Student: The target is a tetrapod protein containing an alpha-macroglobulin-like TED domain, and the sequence may cover just that domain: MMGAALQNIDRLLAMPHGCGEQNMVRFAPNIYIQQYLEKSGQLTPEIRDKAQGFLKSGYQRELKYKHDDGSYSAFGKSDATGNTWLTAFVVKCFGQARPYIFIDQQHIEDALKWLQQHQMESGCFQSVGKLLNNALQV

The starting design is a 63-residue minibinder: DDEDFEALIAVLSGFVEAAGDDPELREALRKLRRADDPESRRKALEGFIDAWERYLDRIDRRR

The predicted pose of the binder on its target:
């Protein structure tokens, strides 16, 4: 039974802010915790509204870190190049956020094209989940 | 129920993996996995939430 045990679970939902990496670290929980609570029958309108509001804010903020070639990086155009793990993380999260907020598909397509080109050049791109886990290690 | 709790642990395990070697998060997750009754699960989940908030504060300061 998870009801009372989950009374503070919404504290995992935080307003996305900061650089492109920090923003996405806060963005992703709003998808996954909401999905978990939905599947377990424990999602309240309050938690749903909070998560979807944070997703809207995080989506708009992350676009500030987009390069002209469709990739993303911690400081955006101030960085010399896009970052593969962050760009992959953005693609995954934006795709998963589409049921909850408006996401312009062009951003996802731009990022996928960039990733496909760099995957072929490097030969090292793996699953988004494993790549993101390794890339986020500090 | 136990099935729901295991699904939550899987989600939170992904958070810890994304955070890398953060030892506070690893310990909090370990305690959560060991919890086997409703009260210990509640306390362990609160502990994980606290650790996650501290982790977010730390990454804000890394810049």
């Amino acid at each position: 039974m998870m009801g009372a045990a989950l009374q503070n679970i919404d504290r995992l939902l935080a307003m996305p802010h900061g650089c492109g990496e920090q923003n996405m670290v806060r963005f992703a929980p709003n998808i996954y915790i909401q999905q978990y609570l939905e599947k377990s029958g424990q999602l309240t309108p309050e938690i749903r509204d909070k998560a979807q509001g944070f997703l809207k804010s995080g989506y708009q903020r992350e676009l500030k870190y987009k390069h002209d070639d469709g990739s993303y990086s911690a400081f955006g155009k101030s960085d010399a190049t896009g970052n593969t793990w962050l760009t992959a993380f953005v693609v995954k999260c934006f795709g998963q956020a589409r049921p909850y907020i408006f996401i312009d598909q062009q951003h996802i397509e731009d990022a996928l094209k960039w990733l496909q080109q760099h995957q072929m050049e490097s030969g090292c791109f793996q699953s988004v989940g494993k790549l993101l886990n390794n890339a986020l290690q500090v | 129920d136990d099935e729901d709790f295991e699904a939550l642990i899987a989600v939170l395990s992904g958070f810890v993996e994304a955070a890398g070697d953060d030892p506070e998060l690893r310990e909090a997750l370990r305690k959560l996995r060991r919890a086997d009754d409703p009260e210990s699960r509640r306390k362990a989940l609160e502990g994980f939430i606290d650790a996650w908030e501290r982790y977010l504060d730390r990454i804000d300061r890394r810049r």

Where does it sit?

Tutor: On a mostly helical surface. The binder's first helix lies against target Pro29, Tyr32, Ile33 and Tyr36, while its third runs past target Asn8, Arg11, Leu12, Gln22, Val25 and Arg26. All structures here are models, so every effect on binding is a prediction and not a measurement. Each step alters the incumbent, the best binder so far.

Student: The first replacement is F15L. Binder Phe15, in the first helix, touches target Pro29, Tyr32 and Ile33. What happens?

Tutor: It ranks better and becomes the incumbent. Leu15 keeps Pro29 and Tyr32 and trades Ile33 for Ala28, while binder Arg63 reaches target Phe75. A smaller, flexible hydrophobic side chain may fit this patch more easily than a ring.

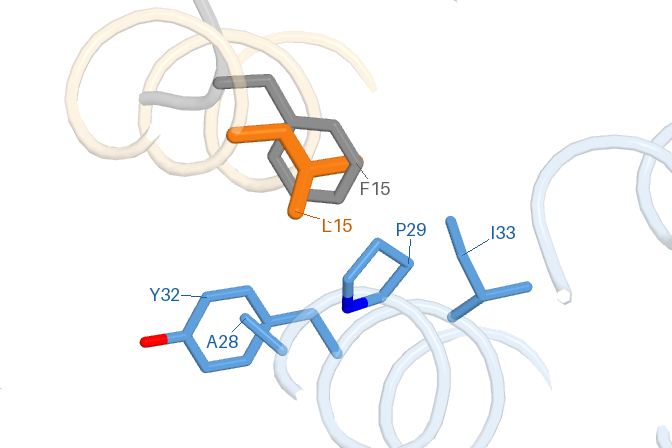
F15L near target Ala28, Pro29, Tyr32 and Ile33, with the old side chain gray, the new one orange and target residues blue. Dashes in these pictures mark polar contacts in a single prediction; the discussion ignores those that don't recur across predictions.

Student: And E3P+R42E? Binder Glu3 has no lasting contact, and Arg42, in the third helix, rests against target Ala5.

Tutor: The pair scores below the incumbent. Pro3 stays clear of the target, while Glu42 touches target Ala4 and Ala5 and hydrogen-bonds to the Ala4 backbone. The binder shifts, and its Leu45 loses target Ile9. Proline can disturb a helix, but either replacement could be responsible.

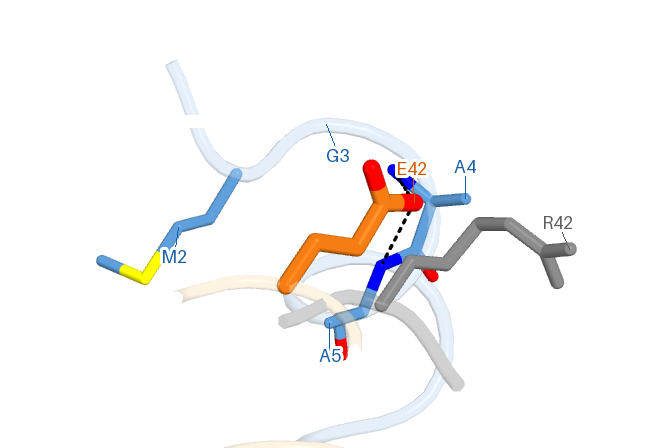
R42E beside target Met2, Gly3, Ala4 and Ala5.

Student: Next comes D1L+L45Y. Binder Asp1 grazes target Met1, and Leu45 lies against target Leu6 and Ile9.

Tutor: Computed binding goes down sharply. Leu1 finds no partner, and Tyr45 exchanges the hydrophobic contacts for a hydrogen bond to the Ile9 backbone. Binder Arg42 and Arg63 lose contacts too. Tyrosine may be too bulky here, though its effect isn't isolated.

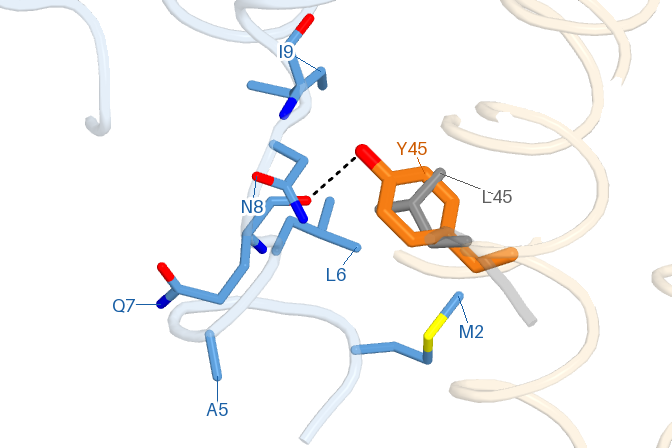
L45Y with target Met2 and the stretch from Ala5 to Ile9.

Student: What about D4V? Binder Asp4 has a backbone hydrogen bond with target Tyr36.

Tutor: That ranks far worse. Valine touches Tyr36, but the hydrogen bond is gone. Aspartate suits the start of a helix and beta-branched valine suits it less, so the local backbone may be disturbed.

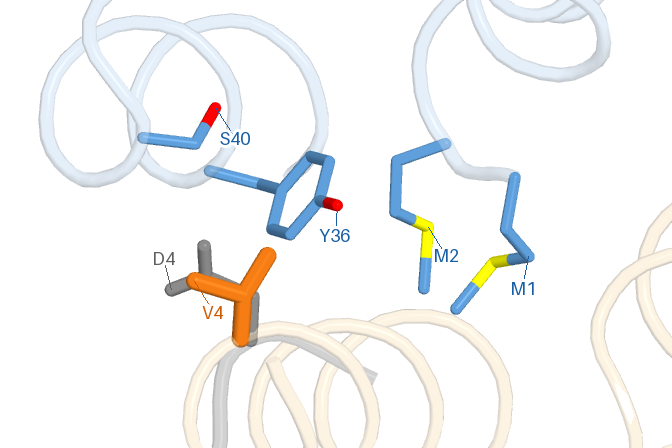
D4V among target Met1, Met2, Tyr36 and Ser40.

Student: G14N adds a side chain in the first helix, where the glycine has no consistent contact.

Tutor: It scores about level, so the incumbent stays. Asn14 reaches target Tyr32, but that contact apparently adds little.

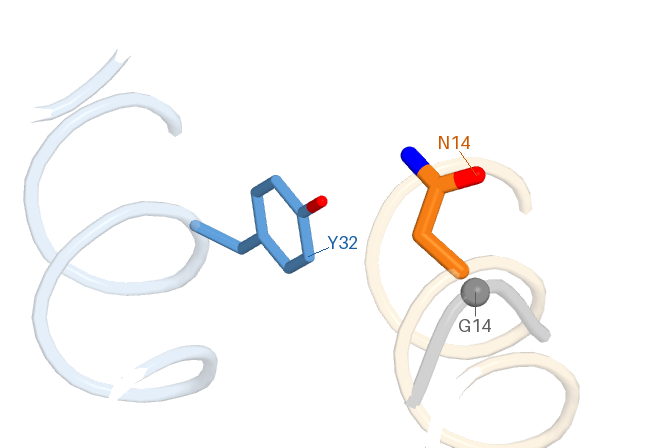
G14N next to target Tyr32.

Student: Then E53H. Binder Glu53 lies along target Arg11 and forms a salt bridge with it.

Tutor: The variant ranks worse. His53 hydrogen-bonds to the Arg11 backbone instead. Binder Leu45 moves from target Ile9 to Ala5, and binder Leu8 picks up Ile9. In this design the cost could come from the lost charge pair or from that rearrangement.

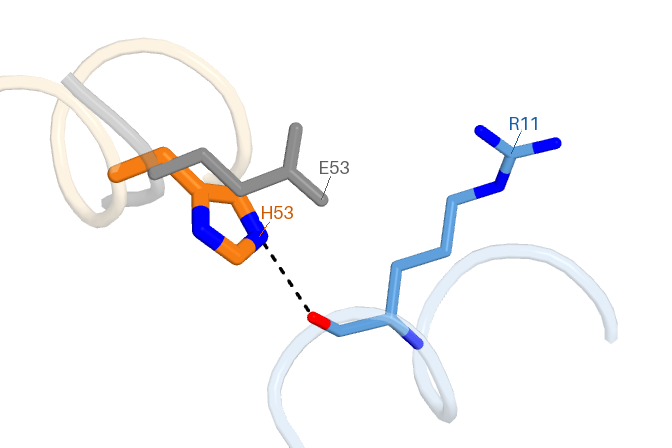
E53H beside target Arg11.

Student: How does L8Y+I59L fare? Binder Leu8 touches target Tyr36, and Ile59 meets target Gln22, with a backbone hydrogen bond.

Tutor: It scores far below the incumbent, and the model cannot place the binder reliably, so there are no new contacts to read. Tyrosine might crowd the interface at position 8, but the replacements can't be separated.

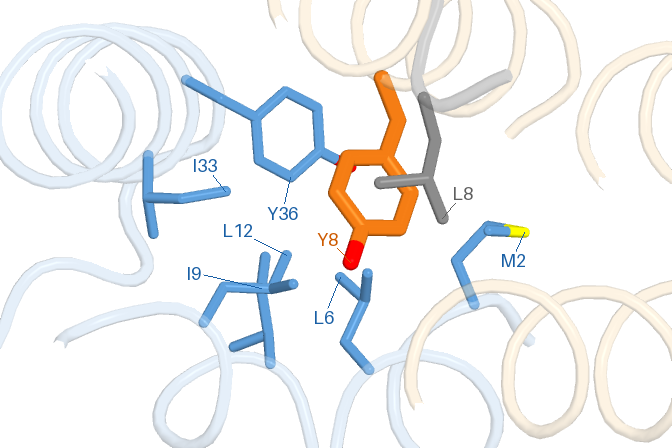
L8Y with target Met2, Leu6, Ile9, Leu12, Ile33 and Tyr36.

Student: In E46L+D50F, binder Glu46 starts with a hydrogen bond to target Asn8, and Asp50 with a salt bridge to target Arg11.

Tutor: Computed binding goes down steeply, leaving no trustworthy arrangement of the complex. Neither hydrophobic side chain can supply those polar interactions, which plausibly explains the loss, though each one's share is unknown.

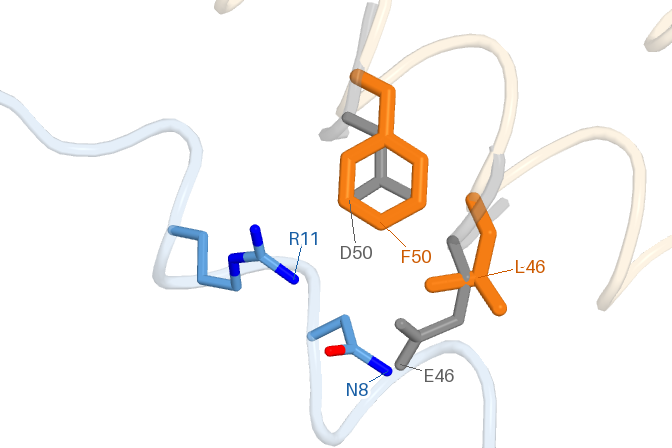
E46L+D50F near target Asn8 and Arg11.

Student: And I49K? Binder Ile49 nestles among target Asn8, Arg11 and Leu12.

Tutor: It ranks far worse, with the binder's position again uncertain. Lysine probably gives up a snug hydrophobic fit while bringing positive charge close to Arg11.

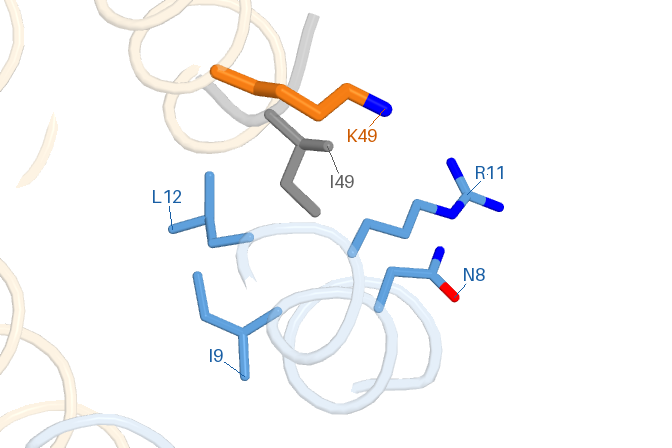
I49K among target Asn8, Ile9, Arg11 and Leu12.

Student: Now V11A+I59F. Binder Val11 touches target Tyr32 and Tyr36, and Ile59 still sits at target Gln22.

Tutor: Computed binding goes up, and both replacements carry forward. Ala11 keeps only Tyr32, while Phe59 spreads across target Glu21, Gln22 and Val25, without the backbone hydrogen bond. Binder Glu17 gains a salt bridge to target Lys92, Leu15 reaches target Leu12, and Asp4 trades its Tyr36 bond for contact with target Ser40. Binder Phe5 and Leu45 lose target Met2 and Ile9, respectively. The ring may cover more surface while alanine lets the first helix resettle, but neither earns the credit alone.

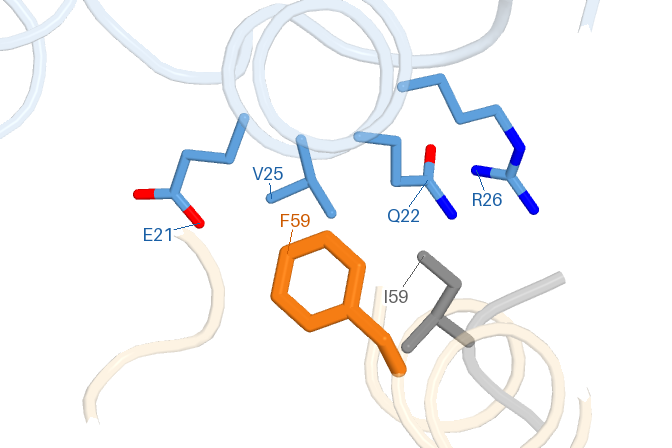
I59F with target Glu21, Gln22, Val25 and Arg26.

Student: What does D1I+R42L do? Binder Asp1 is clear of the target now, and Arg42 touches target Ala5.

Tutor: This pair scores far below the incumbent and yields no dependable binding geometry. Both replacements swap a charge for a hydrophobic group at probably exposed positions, but the old contacts don't explain so large a drop.

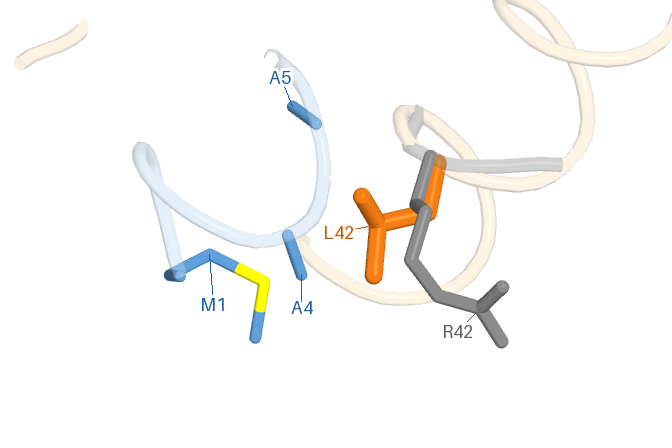
R42L near target Met1, Ala4 and Ala5, with the variant laid onto the earlier design's pose.

Student: Next is A7L+G14N. Binder Ala7 touches target Tyr36, and Gly14 just brushes target Tyr32.

Tutor: Together they rank better and join the incumbent. Leu7 extends over Tyr36 to target Lys39, and Asn14 settles against Tyr32. Binder Tyr55 gains target Val25, while Leu15 loses target Leu12. Since G14N alone was neutral earlier, leucine's longer reach is the likelier cause, although that comparison involves a different incumbent.

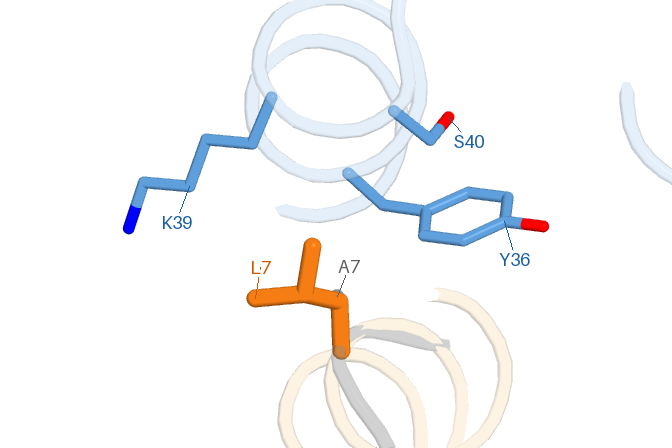
A7L beside target Tyr36, Lys39 and Ser40.

Student: And A18V? Binder Ala18, further along that helix, touches target Phe89.

Tutor: It scores above the incumbent and takes its place. Val18 meets both Phe89 and target Val25, probably filling a hydrophobic gap. Binder Leu7 adds target Ser40, and Leu15 moves from target Tyr32 to Leu12. Binder Tyr55 and Arg63 let go of target Val25 and Cys19, respectively.

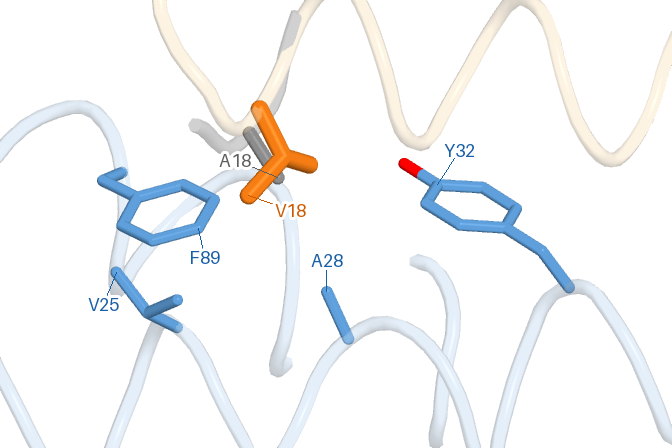
A18V among target Val25, Ala28, Tyr32 and Phe89.

Student: For R42E+E46D, binder Arg42 no longer has a regular partner, and Glu46 hydrogen-bonds to target Asn8.

Tutor: Computed binding is about unchanged, so neither is kept. Glu42 only skims target Met1, and binder Leu15 loses target Leu12. Asp46 preserves the Asn8 bond, which may be why shortening it costs little.

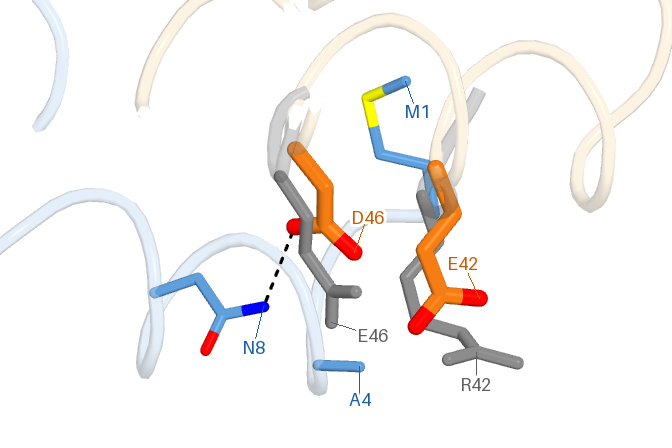
R42E+E46D near target Met1, Ala4 and Asn8.

Student: What about D1S, at the binder's free tip, away from the target?

Tutor: It ranks about the same and isn't adopted. Serine makes no contact either, and a small polar residue seems as acceptable there as aspartate.

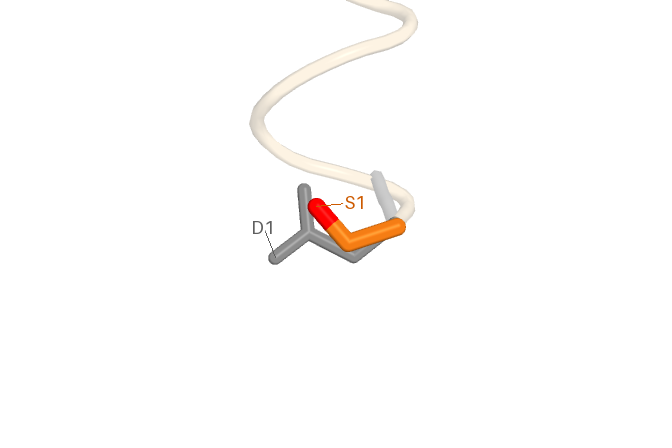
D1S, with no target residue close enough to be drawn.

Student: Then E46D alone, on the binder glutamate that bonds to target Asn8?

Tutor: It scores level with the incumbent, which stays. Asp46 makes the same hydrogen bond, suggesting that either length of acidic side chain can reach.

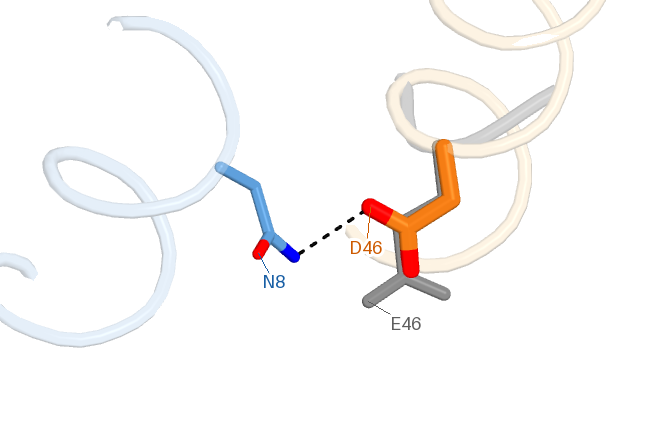
E46D beside target Asn8.

Student: Next, F5Y+E53H. Binder Phe5 has no persistent contact, and Glu53 has its salt bridge to target Arg11.

Tutor: Computed binding hardly moves, and the pair is set aside. Tyr5 grazes target Met2, and binder Leu15 loses target Leu12. His53 both lies against Arg11 and bonds to its backbone, perhaps making up for the salt bridge.

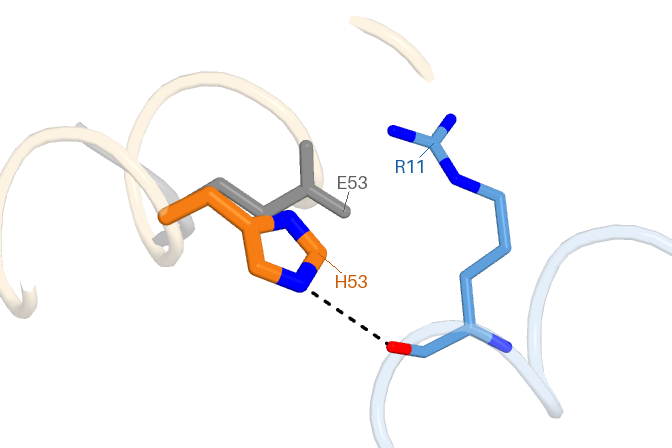
E53H next to target Arg11.

Student: And R42E by itself, with binder Arg42 off the target?

Tutor: It ranks alongside the incumbent without displacing it. Glu42 only brushes target Ala4 and Ala5, so its charge seems unimportant here. That casts suspicion on the proline in E3P+R42E, though the surrounding design has changed since.

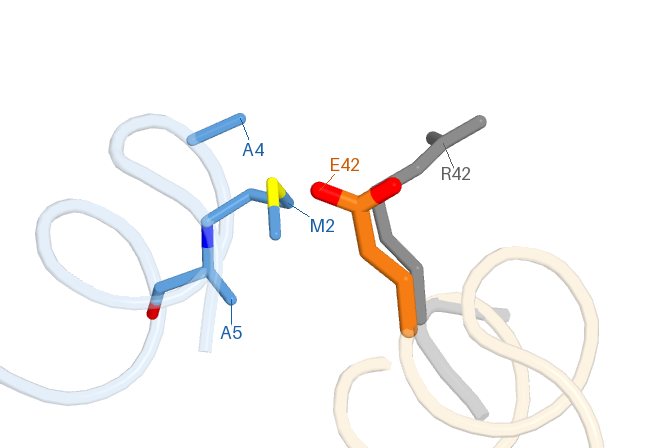
R42E near target Met2, Ala4 and Ala5.

Student: What does E53H do alone on this incumbent, where binder Glu53 still pairs with target Arg11?

Tutor: It scores about the same and isn't kept. His53 again rests against Arg11 and hydrogen-bonds to its backbone. That side-chain contact was absent when E53H ranked worse, so the salt bridge's value appears to depend on the rest of the interface.

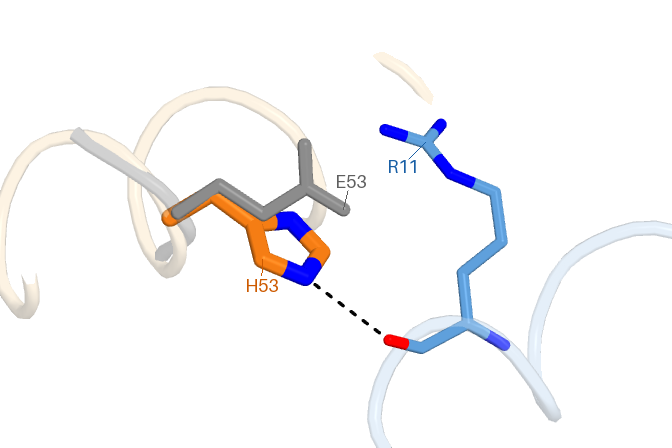
E53H with target Arg11.

Student: Which design is best overall?

Tutor: The one carrying A7L+V11A+G14N+F15L+A18V+I59F. It ranks far better than the start, and its interface is predicted with confidence: DDEDFELLIAALSNLVEVAGDDPELREALRKLRRADDPESRRKALEGFIDAWERYLDRFDRRR

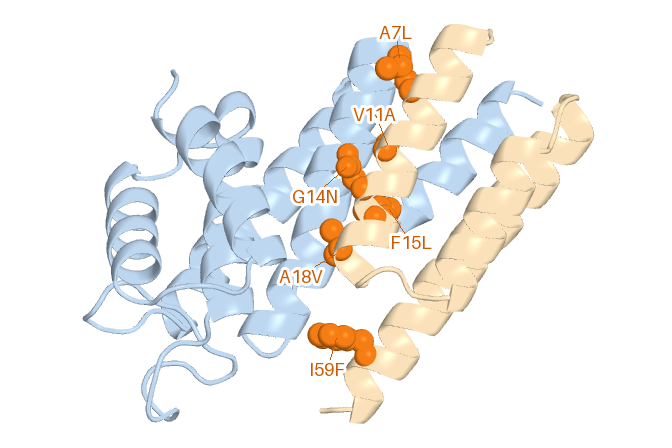
The final complex, with the target pale blue, the binder pale orange and the side chains that differ from the start as orange spheres.

Student: So what does this target want from a binder?

Tutor: On the first helix, the predictions favor modest hydrophobic side chains. Binder Leu7 and Leu8 cover target Tyr36, Ala11 meets Tyr32, Leu15 meets Leu12 and Pro29, and Val18 fits between Val25 and Phe89. The best-supported gains are leucine at 15 and valine at 18, since each was made alone.

On the third helix, they favor hydrophobic residues flanked by acids. Binder Ile49 and Trp52 lie against target Leu12, Leu56 against Arg26, and Phe59 across Glu21, Gln22 and Val25. Either acid at binder position 46 can bond to target Asn8, while binder Asp50 and Asp60 pair with target Arg11 and Arg26. Histidine can stand in for binder Glu53 in the final design. Just beyond the helix, binder Arg63 pairs with target Glu21, though positions 52, 56, 60 and 63 were never varied.

The predictions argue against lysine at binder position 49 and valine at 4. With less certainty, because these came in pairs, they also disfavor tyrosine at 8 or 45, proline at 3, and hydrophobic residues in place of the charges at 1, 42, 46 and 50.